User: The target is UPF0102 protein A2925_03345 from Candidatus Yanofskybacteria, and the binder is a nanobody.
Target sequence: MTKISEIGFIAEGYVAQYLASKGYRILAQNYKKPWGEIDLIVEKDEVLVFVEVKANTADIAGFEPETRADREKMKKVVRTAQTYLTDKKIGSNQEWQVDIISLVFDKNRGVAKIKHFKNVEI
Starting nanobody: QVQLVETGGGLVQAGGSLRLSCAASGNISSIIHMGWFRQAPGKQRELVAAISRGGTPTYADSVKGRFTISRDNTKGSVYLQMNSLKPEDTAVYYCAAVSLESDDGVRIYWGRGTQVTVSS

Computed backbone of the complex, before any changes:
């Protein structure tokens, strides 16, 4: 949600290009509703993918156990994804999933790395 | 490695226009995203505008309709046309670029900044 930091600028510029280089088609970015938002909505091999971008500094491991805040965020992502399906009149036959893109930023070196977690359990 | 140099800052009266330029040198083919940030005295540095390699721009709400970002991927240059300037636009403007690194993700590079002063 917050985009005022340099890590937000990196995430916006890098994640979409990373996914495109992997064969994903970008359908929407920053899809927002009063109850939640989705960072990217993409498609590959007829699977609709709702992407949440998680950005951390290098001194925080990207695989920390799920916190209460993380679980609540994912609930909002799912609710917003379901809104998108309804708004676009996408039928129940459409396969879809939620992915997490973890971006780890080493501020001292000015370097960020990406990890892509596909089809996460909600 | 990428180096960024800003030009085009200066003093201008309210309602006036300025055009900022940022030239990249070094490994410019690896640059994927470029943008402009600004920092006013006593305030945090904020994103003003960004532009993807494909030319898709993003703007801060405070500058929409007044500022236009563009880029030349071949030269590694990014530009900010600033119209209808207000005293609130007074700040140091920084060029930023996100560059792909082999196997290690991306790196962000910053210019040294150029002063823009808008007098009333």
């Amino acid at each position: 949600m917050t985009k005022i930091s340099e890590i937000g600028f990196i995430a916006e510029g890098y994640v979409a290009q990373y996914l495109a280089s992997k064969g994903y088609r970008i359908l929407a970015q920053n899809y927002k509703k009063p109850w939640g938002e989705i960072d990217l909505i993409v498609e590959k091999d007829e699977v609709l993918v709702f992407v949440e971008v998680k950005a951390n500094t290098a001194d925080i491991a990207g695989f920390e156990p799920e916190t209460r805040a993380d679980r609540e965020k994912m609930k909002k992502v799912v609710r917003t994804a379901q809104t998108y399906l309804t708004d676009k009149k996408i039928g129940s036959n459409q396969e879809w999933q939620v992915d997490i893109i973890s971006l780890v930023f080493d501020k001292n070196r000015g370097v960020a790395k990406i990890k892509h977690f596909k089809n996460v359990e909600i | 490695q990428v180096q960024l140099v800003e030009t085009g800052g200066g003093l201008v009266q309210a309602g006036g226009s300025l055009r900022l330029s940022c030239a990249a040198s070094g490994n410019i083919s690896s640059i994927i995203h470029m943008g402009w940030f600004r920092q006013a005295p006593g305030k945090q540095r904020e994103l003003v505008a960004a532009i993807s390699r494909g030319g898709t721009p993003t703007y801060a709400d405070s500058v929409k309709g007044r500022f236009t970002i563009s880029r030349d991927n071949t030269k590694g240059s990014v530009y900010l046309q600033m119209n209808s300037l207000k005293p609130e636009d007074t700040a140091v403007y920084y060029c930023a670029a996100v560059s792909l690194e082999s196997d290690d993700g991306v790196r962000i590079y910053w210019g040294r900044g150029t002063q823009v002063t808008v007098s009333s």
Every structure and every effect on binding discussed here is computed by a model; none of it has been measured in a laboratory.

User: Counting straight along each chain, the first round pairs two CDR3 mutations, D104E + G105P. D104 forms a salt bridge with the target's K113, while G105 only grazes the target's Y14, A112 and K113. Classify the effect on interface affinity: enhancing, neutral, or detrimental?

Advisor: Detrimental, by prediction, so the starting design stays the current lead. The model no longer places the binder reliably, so no new contacts can be read. Glutamate keeps the negative charge, which makes stiff proline a suspect, but the pair is never split.

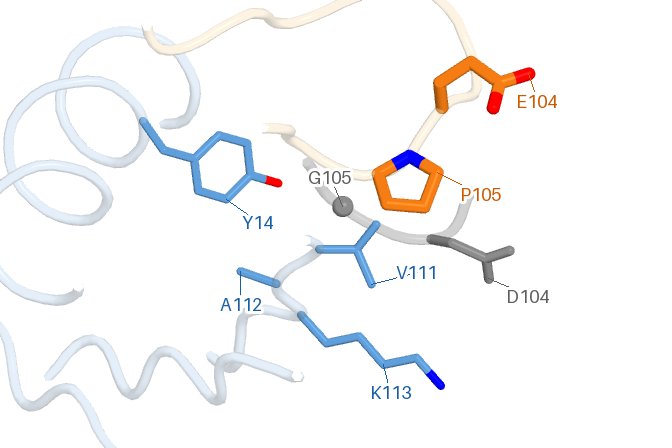
D104E and G105P beside the target's Y14, V111, A112 and K113, with old side chains in gray, new ones in orange and the target in blue. Each close-up shows one of several predicted models, with close polar atoms joined by dashes; the discussion ignores those that don't recur across predictions.

User: Next is G35N, alone, in CDR1. G35 sits close to the target's F9 with only slight contact. How would the mutation change the interaction with the target?

Advisor: It is predicted to weaken it, and by a lot. The lead is unchanged, and the variant has no dependable placement on the target. Glycine has no side chain, so asparagine probably adds unwelcome bulk near F9.

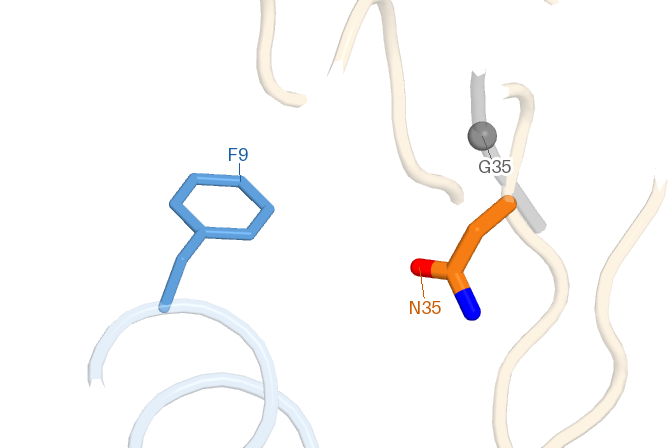
G35N and the target's F9.

User: Suppose someone swapped in A96L + V106L, both in CDR3. A96 rests against the target's F9. V106 lies against the target's Y14 and A112, and its backbone pairs with that of A112. Would that be an upgrade for binding?

Advisor: No, a predicted downgrade, and the lead holds. The modelled complex is too uncertain to show what either leucine touches. All these side chains are hydrophobic, so added size is the likelier problem, though the round can't say at which position.

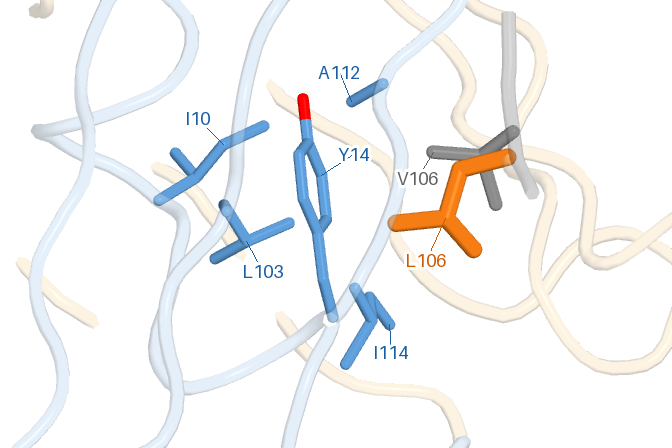
V106L with the target's I10, Y14, L103, A112 and I114.

User: Now H33Q + D103E. H33, in CDR1, contacts the target's F9 and G13; D103, in CDR3, has no lasting contact with the target. Is complex formation favoured or disfavoured?

Advisor: Favoured, the model predicts, and both mutations go into the current lead. Q33 still contacts F9 and G13, while E103 gains a salt bridge with the target's K22. The longer acidic side chain may help by reaching that lysine, but the two mutations are not tested apart.

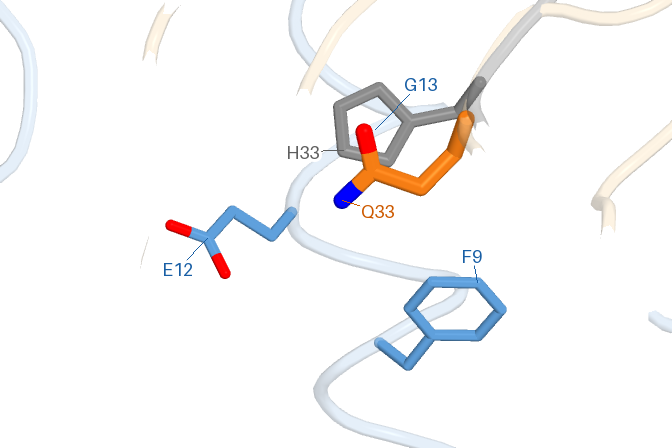
H33Q with the target's F9, E12 and G13.

User: Thinking about D104T + G105F on that lead. In its model, the backbones of D104 and G105 both hydrogen-bond to the target's Y14, and D104 also pairs backbone to backbone with the target's I114. Worth it?

Advisor: Not for binding; no real change is expected, and the lead stays. T104 loses both hydrogen bonds and just brushes Y14, A112 and K113. F105 now lies against the target's V111 and K113, and the backbone of E103 picks up a bond to Y14. The new hydrophobic contact may offset what T104 loses.

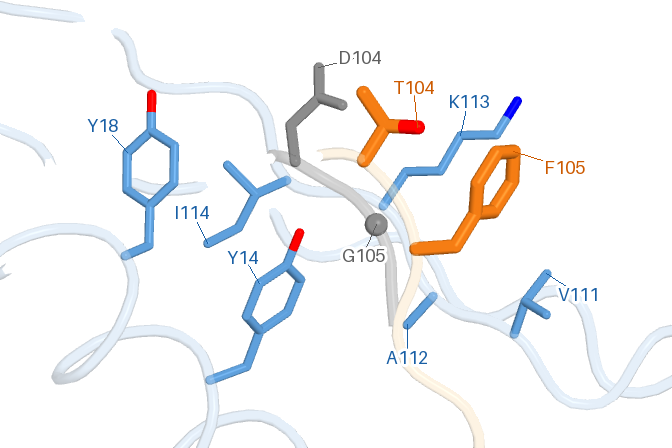
D104T and G105F with the target's Y14, Y18, V111, A112, K113 and I114.

User: I32V + I108F is next. I32, in CDR1, covers part of the target's Y14 and Q17. I108, in CDR3, sits against the target's F9, F105 and G110 and pairs with the backbone of G110. Enhancing, neutral, or detrimental?

Advisor: Detrimental, and strongly so, in the model's estimate. Nothing is carried forward, and the new contacts can't be trusted. One side chain shrinks and the other becomes a bulky ring, so a poorer hydrophobic fit is plausible at either site.

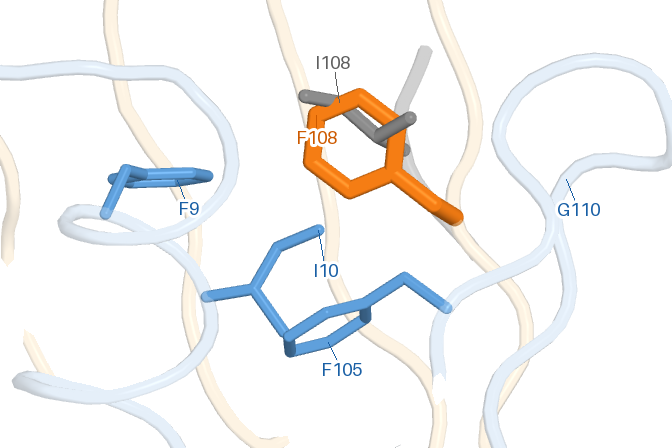
I108F with the target's F9, I10, F105 and G110.

User: How would I32A + R53Y change the interaction? I32 has the same contacts with the target's Y14 and Q17, and R53, in CDR2, makes only faint contact with Q17.

Advisor: It would weaken it greatly, according to the prediction, so the lead stays put. Again the pose is too unsure to interpret. Alanine gives up much of isoleucine's hydrophobic surface next to Y14, a likely cost, though R53Y may contribute.

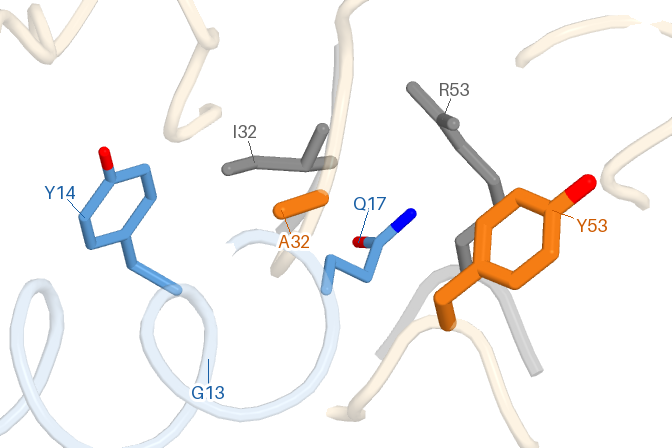
I32A and R53Y with the target's G13, Y14 and Q17.

User: Suppose R53Y returns with a different partner, R107W. The side chain of R107, in CDR3, hydrogen-bonds to the backbone of the target's R109 and lies along V111. An upgrade?

Advisor: No, a large downgrade is predicted, and the lead is kept. The tryptophan's contacts can't be read with confidence. It replaces a long, charged side chain with a bulky aromatic one, which may cost the bond to R109. R53Y has now been in two losing pairs, but never alone.

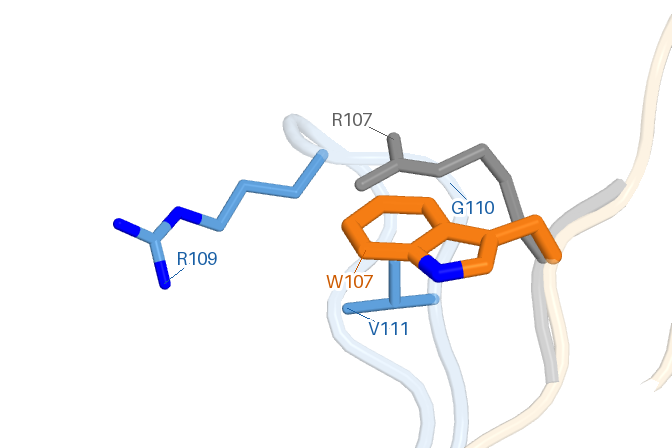
R107W, laid onto the earlier design's pose, with the target's R109, G110 and V111.

User: Then S29F + I108L. S29, in CDR1, has no steady contact with the target; I108 is still against F9, F105 and G110, with its backbone paired to G110. Favoured or disfavoured?

Advisor: Favoured, by prediction, and both mutations join the current lead. F29 still touches nothing steadily. L108 keeps the backbone pairing and now reaches the target's E6, F9, I10 and F105. The contacts point to leucine's better hydrophobic fit, but F29 could matter indirectly.

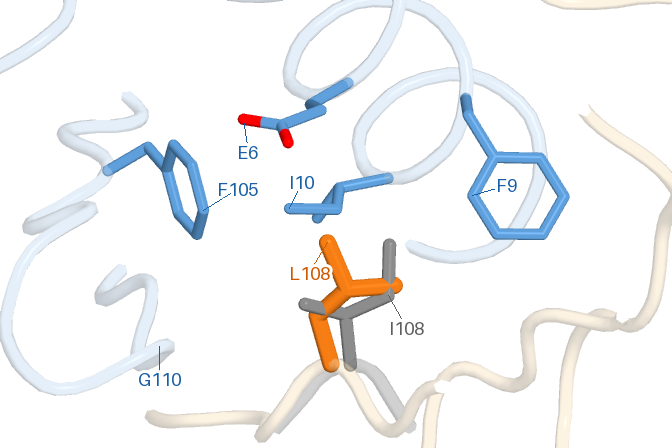
I108L with the target's E6, F9, I10, F105 and G110.

User: What about V106I + R107K? V106 still contacts Y14 and A112 and pairs with A112's backbone; R107 still bonds to R109's backbone and lies along V111. Worth it?

Advisor: Probably not; binding is predicted to fall sharply, and the lead stays. I106 keeps all of V106's contacts. K107 stays against V111 but loses the bond to R109, so keeping the positive charge is apparently not enough. Bonds from Q33 to F9 and from G105 to Y14 vanish too, as does L108's contact with E6. The losses make R107K the likelier culprit, without proving it.

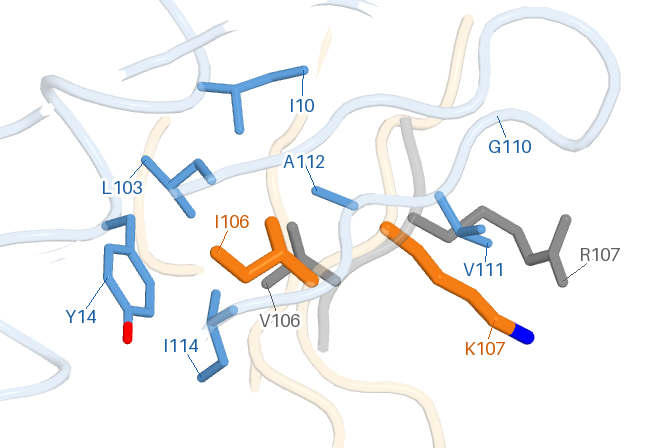
V106I and R107K with the target's I10, Y14, L103, G110, V111, A112 and I114.

User: Back to CDR1 with G35Y, alone. G35 still just skims the target's F9. Classify the effect.

Advisor: Detrimental, with a large predicted loss; the lead is unchanged. No trustworthy placement comes out. Asparagine and tyrosine differ in chemistry but both are far bigger than glycine, so lack of room is the simplest reading.

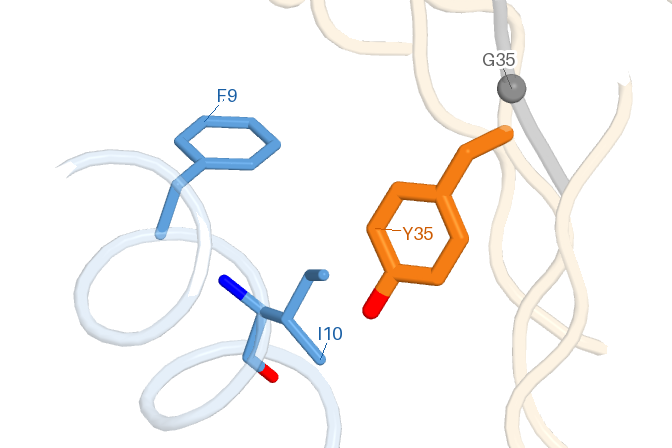
G35Y with the target's F9 and I10.

User: G105T comes by itself. G105's backbone hydrogen-bonds to the target's Y14. How would the mutation change the interaction?

Advisor: It is predicted to strengthen it, and T105 enters the current lead. The listed contact is the same as before, a backbone hydrogen bond to Y14, so the contacts don't explain the gain.

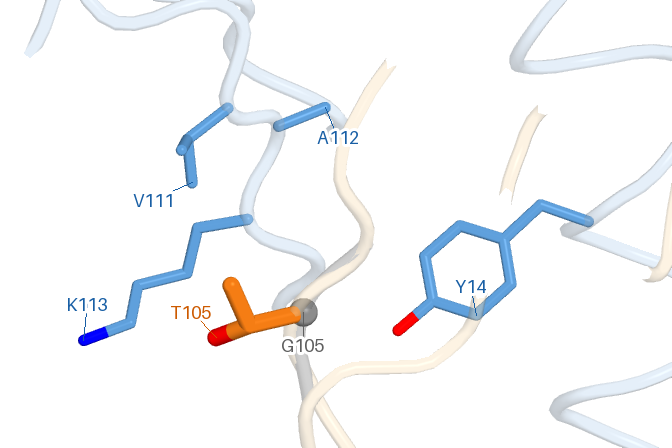
G105T with the target's Y14, V111, A112 and K113.

User: Suppose D104E is tried again, now with L108V. D104's backbone bonds to the target's Y14 and I114. L108 covers E6, F9, I10 and F105 and pairs with G110. An upgrade?

Advisor: No, a downgrade in the model's view, so the lead remains. E104 keeps the I114 pairing and lies against that residue, but loses the bond to Y14. V108 keeps its pairing with G110 and its contacts with I10 and F105, but no longer covers E6 or F9. Valine's smaller size fits that loss; the share due to each mutation is unknown.

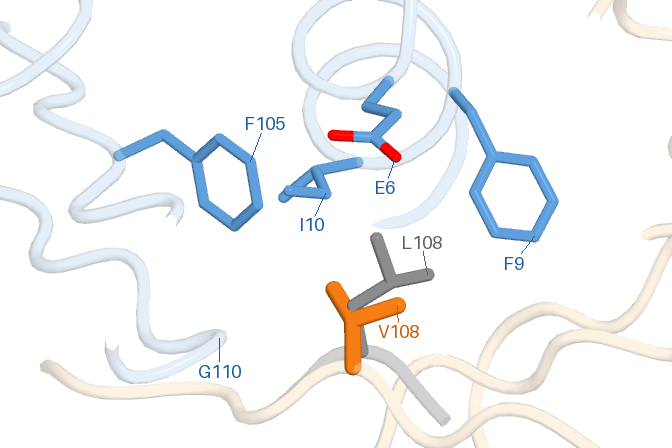
L108V with the target's E6, F9, I10, F105 and G110.

User: E103D + D104F: E103 has a salt bridge with the target's K22 and a backbone bond to Y14, and D104 has its backbone bonds to Y14 and I114. Favoured or disfavoured?

Advisor: Strongly disfavoured, by prediction, and the lead stands. D103 loses all steady contact. F104 lies against Y14 and keeps the bond there, but not the one to I114. Nearby, T105 loses its bond to Y14, V106 its pairing with A112, and R107 its contact with V111. Small gains by I32 and T56, against the target's Q17 and Q29, don't make up for this. The bulky phenylalanine may disturb the loop, though the pair leaves that open.

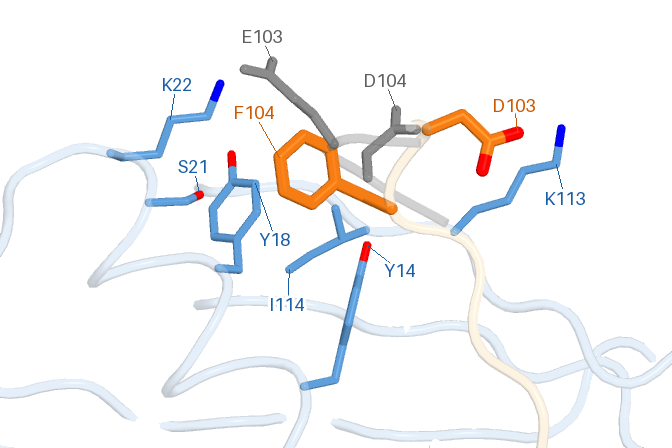
E103D and D104F with the target's Y14, Y18, S21, K22, K113 and I114.

User: Thinking about I32Y + V98A. I32 now rests on the target's Y14, and V98, in CDR3, on F9 and I10. Worth it?

Advisor: Probably not; a large drop in binding is predicted, and the lead is kept. Y32 actually gains contacts: its side chain bonds to I10's backbone and touches Y14 and Q17. A98 keeps F9 but loses I10, while Q33 comes away from G13 and T58 from E12's side. Lost hydrophobic surface at 98 is a reasonable suspect, but not a proven one.

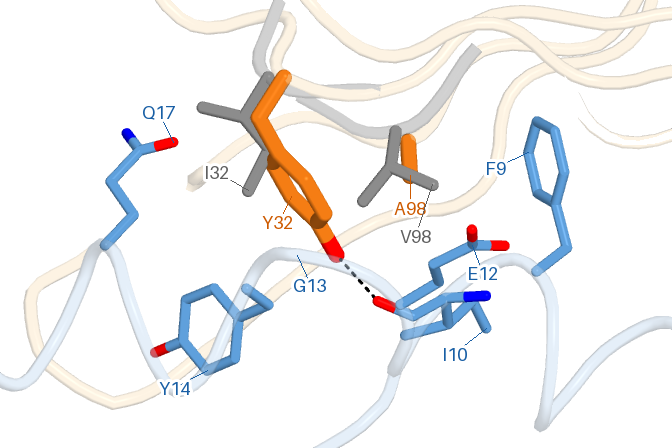
I32Y and V98A with the target's F9, I10, E12, G13, Y14 and Q17.

User: E103P, alone, removes the side chain that bridges to the target's K22; E103's backbone also bonds to Y14. Enhancing, neutral, or detrimental?

Advisor: Neutral, as modelled, so the lead doesn't change. P103 keeps the backbone bond to Y14 and loses the salt bridge, which suggests that the bridge adds little here.

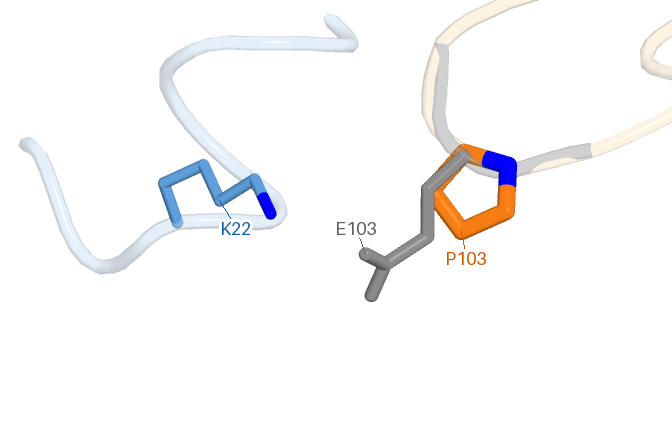
E103P with the target's K22.

User: And E103L, also alone, with the same salt bridge and backbone bond at stake?

Advisor: It likely wouldn't change the interaction, the model says, and the lead stays. L103 has only light contact with the target's Y14 and Y18. Losing the charge again costs little, in line with a position near the edge of what matters.

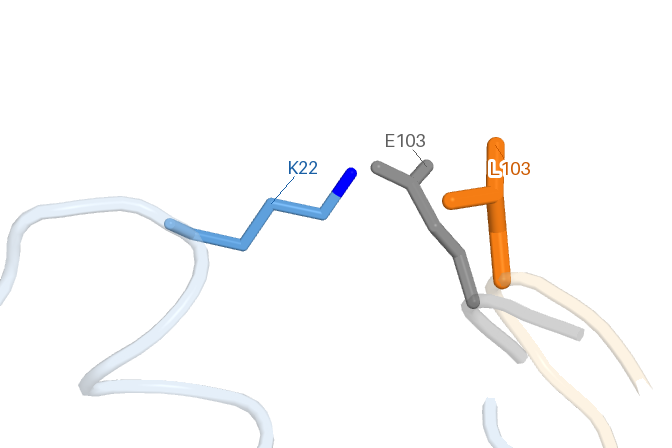
E103L with the target's K22.

User: So which design is the overall best?

Advisor: The one completed by G105T. It carries S29F, H33Q, D103E, G105T and I108L, and is predicted to bind far better than the start.
Final nanobody: QVQLVETGGGLVQAGGSLRLSCAASGNIFSIIQMGWFRQAPGKQRELVAAISRGGTPTYADSVKGRFTISRDNTKGSVYLQMNSLKPEDTAVYYCAAVSLESEDTVRLYWGRGTQVTVSS

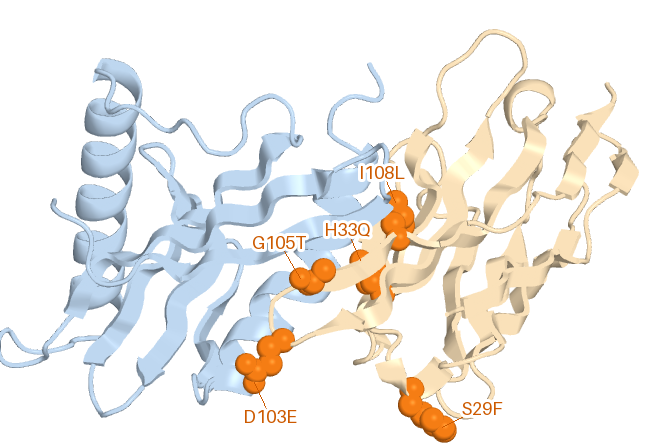
The whole final complex, with the target in pale blue, the binder in pale orange and the side chains that differ from the start as orange spheres.

User: What does this target want from a binder?

Advisor: The predictions favor a hydrophobic face against the target's F9, I10, Y14 and F105. In the binder, F37, L47, A50, A96, V98, L100 and L108 supply it, with I32 and V106 against Y14. Leucine looks best at 108, since phenylalanine and valine both appear in losing pairs. Isoleucine is the safe choice at 32, where valine, alanine and tyrosine all sit in losing pairs. Position 35 should stay glycine: both larger residues, tested alone, fail badly.

CDR3 should also keep its backbone bonds to Y14 and to the target's 110–114 strand. Threonine at 105 is a clear gain on its own, for reasons the contacts don't show. Arginine at 107 is worth keeping for its bond to R109's backbone, as tryptophan and lysine both come with large losses, though never alone. Aspartate at 104 is the cautious choice. Position 103 is forgiving: glutamate, proline and leucine come out alike. Q33 and F29 arrived with partners, so their own value stays open.

What to avoid is bulk at 35, trimming the hydrophobic contacts, and counting on an extra salt bridge to K22 for affinity.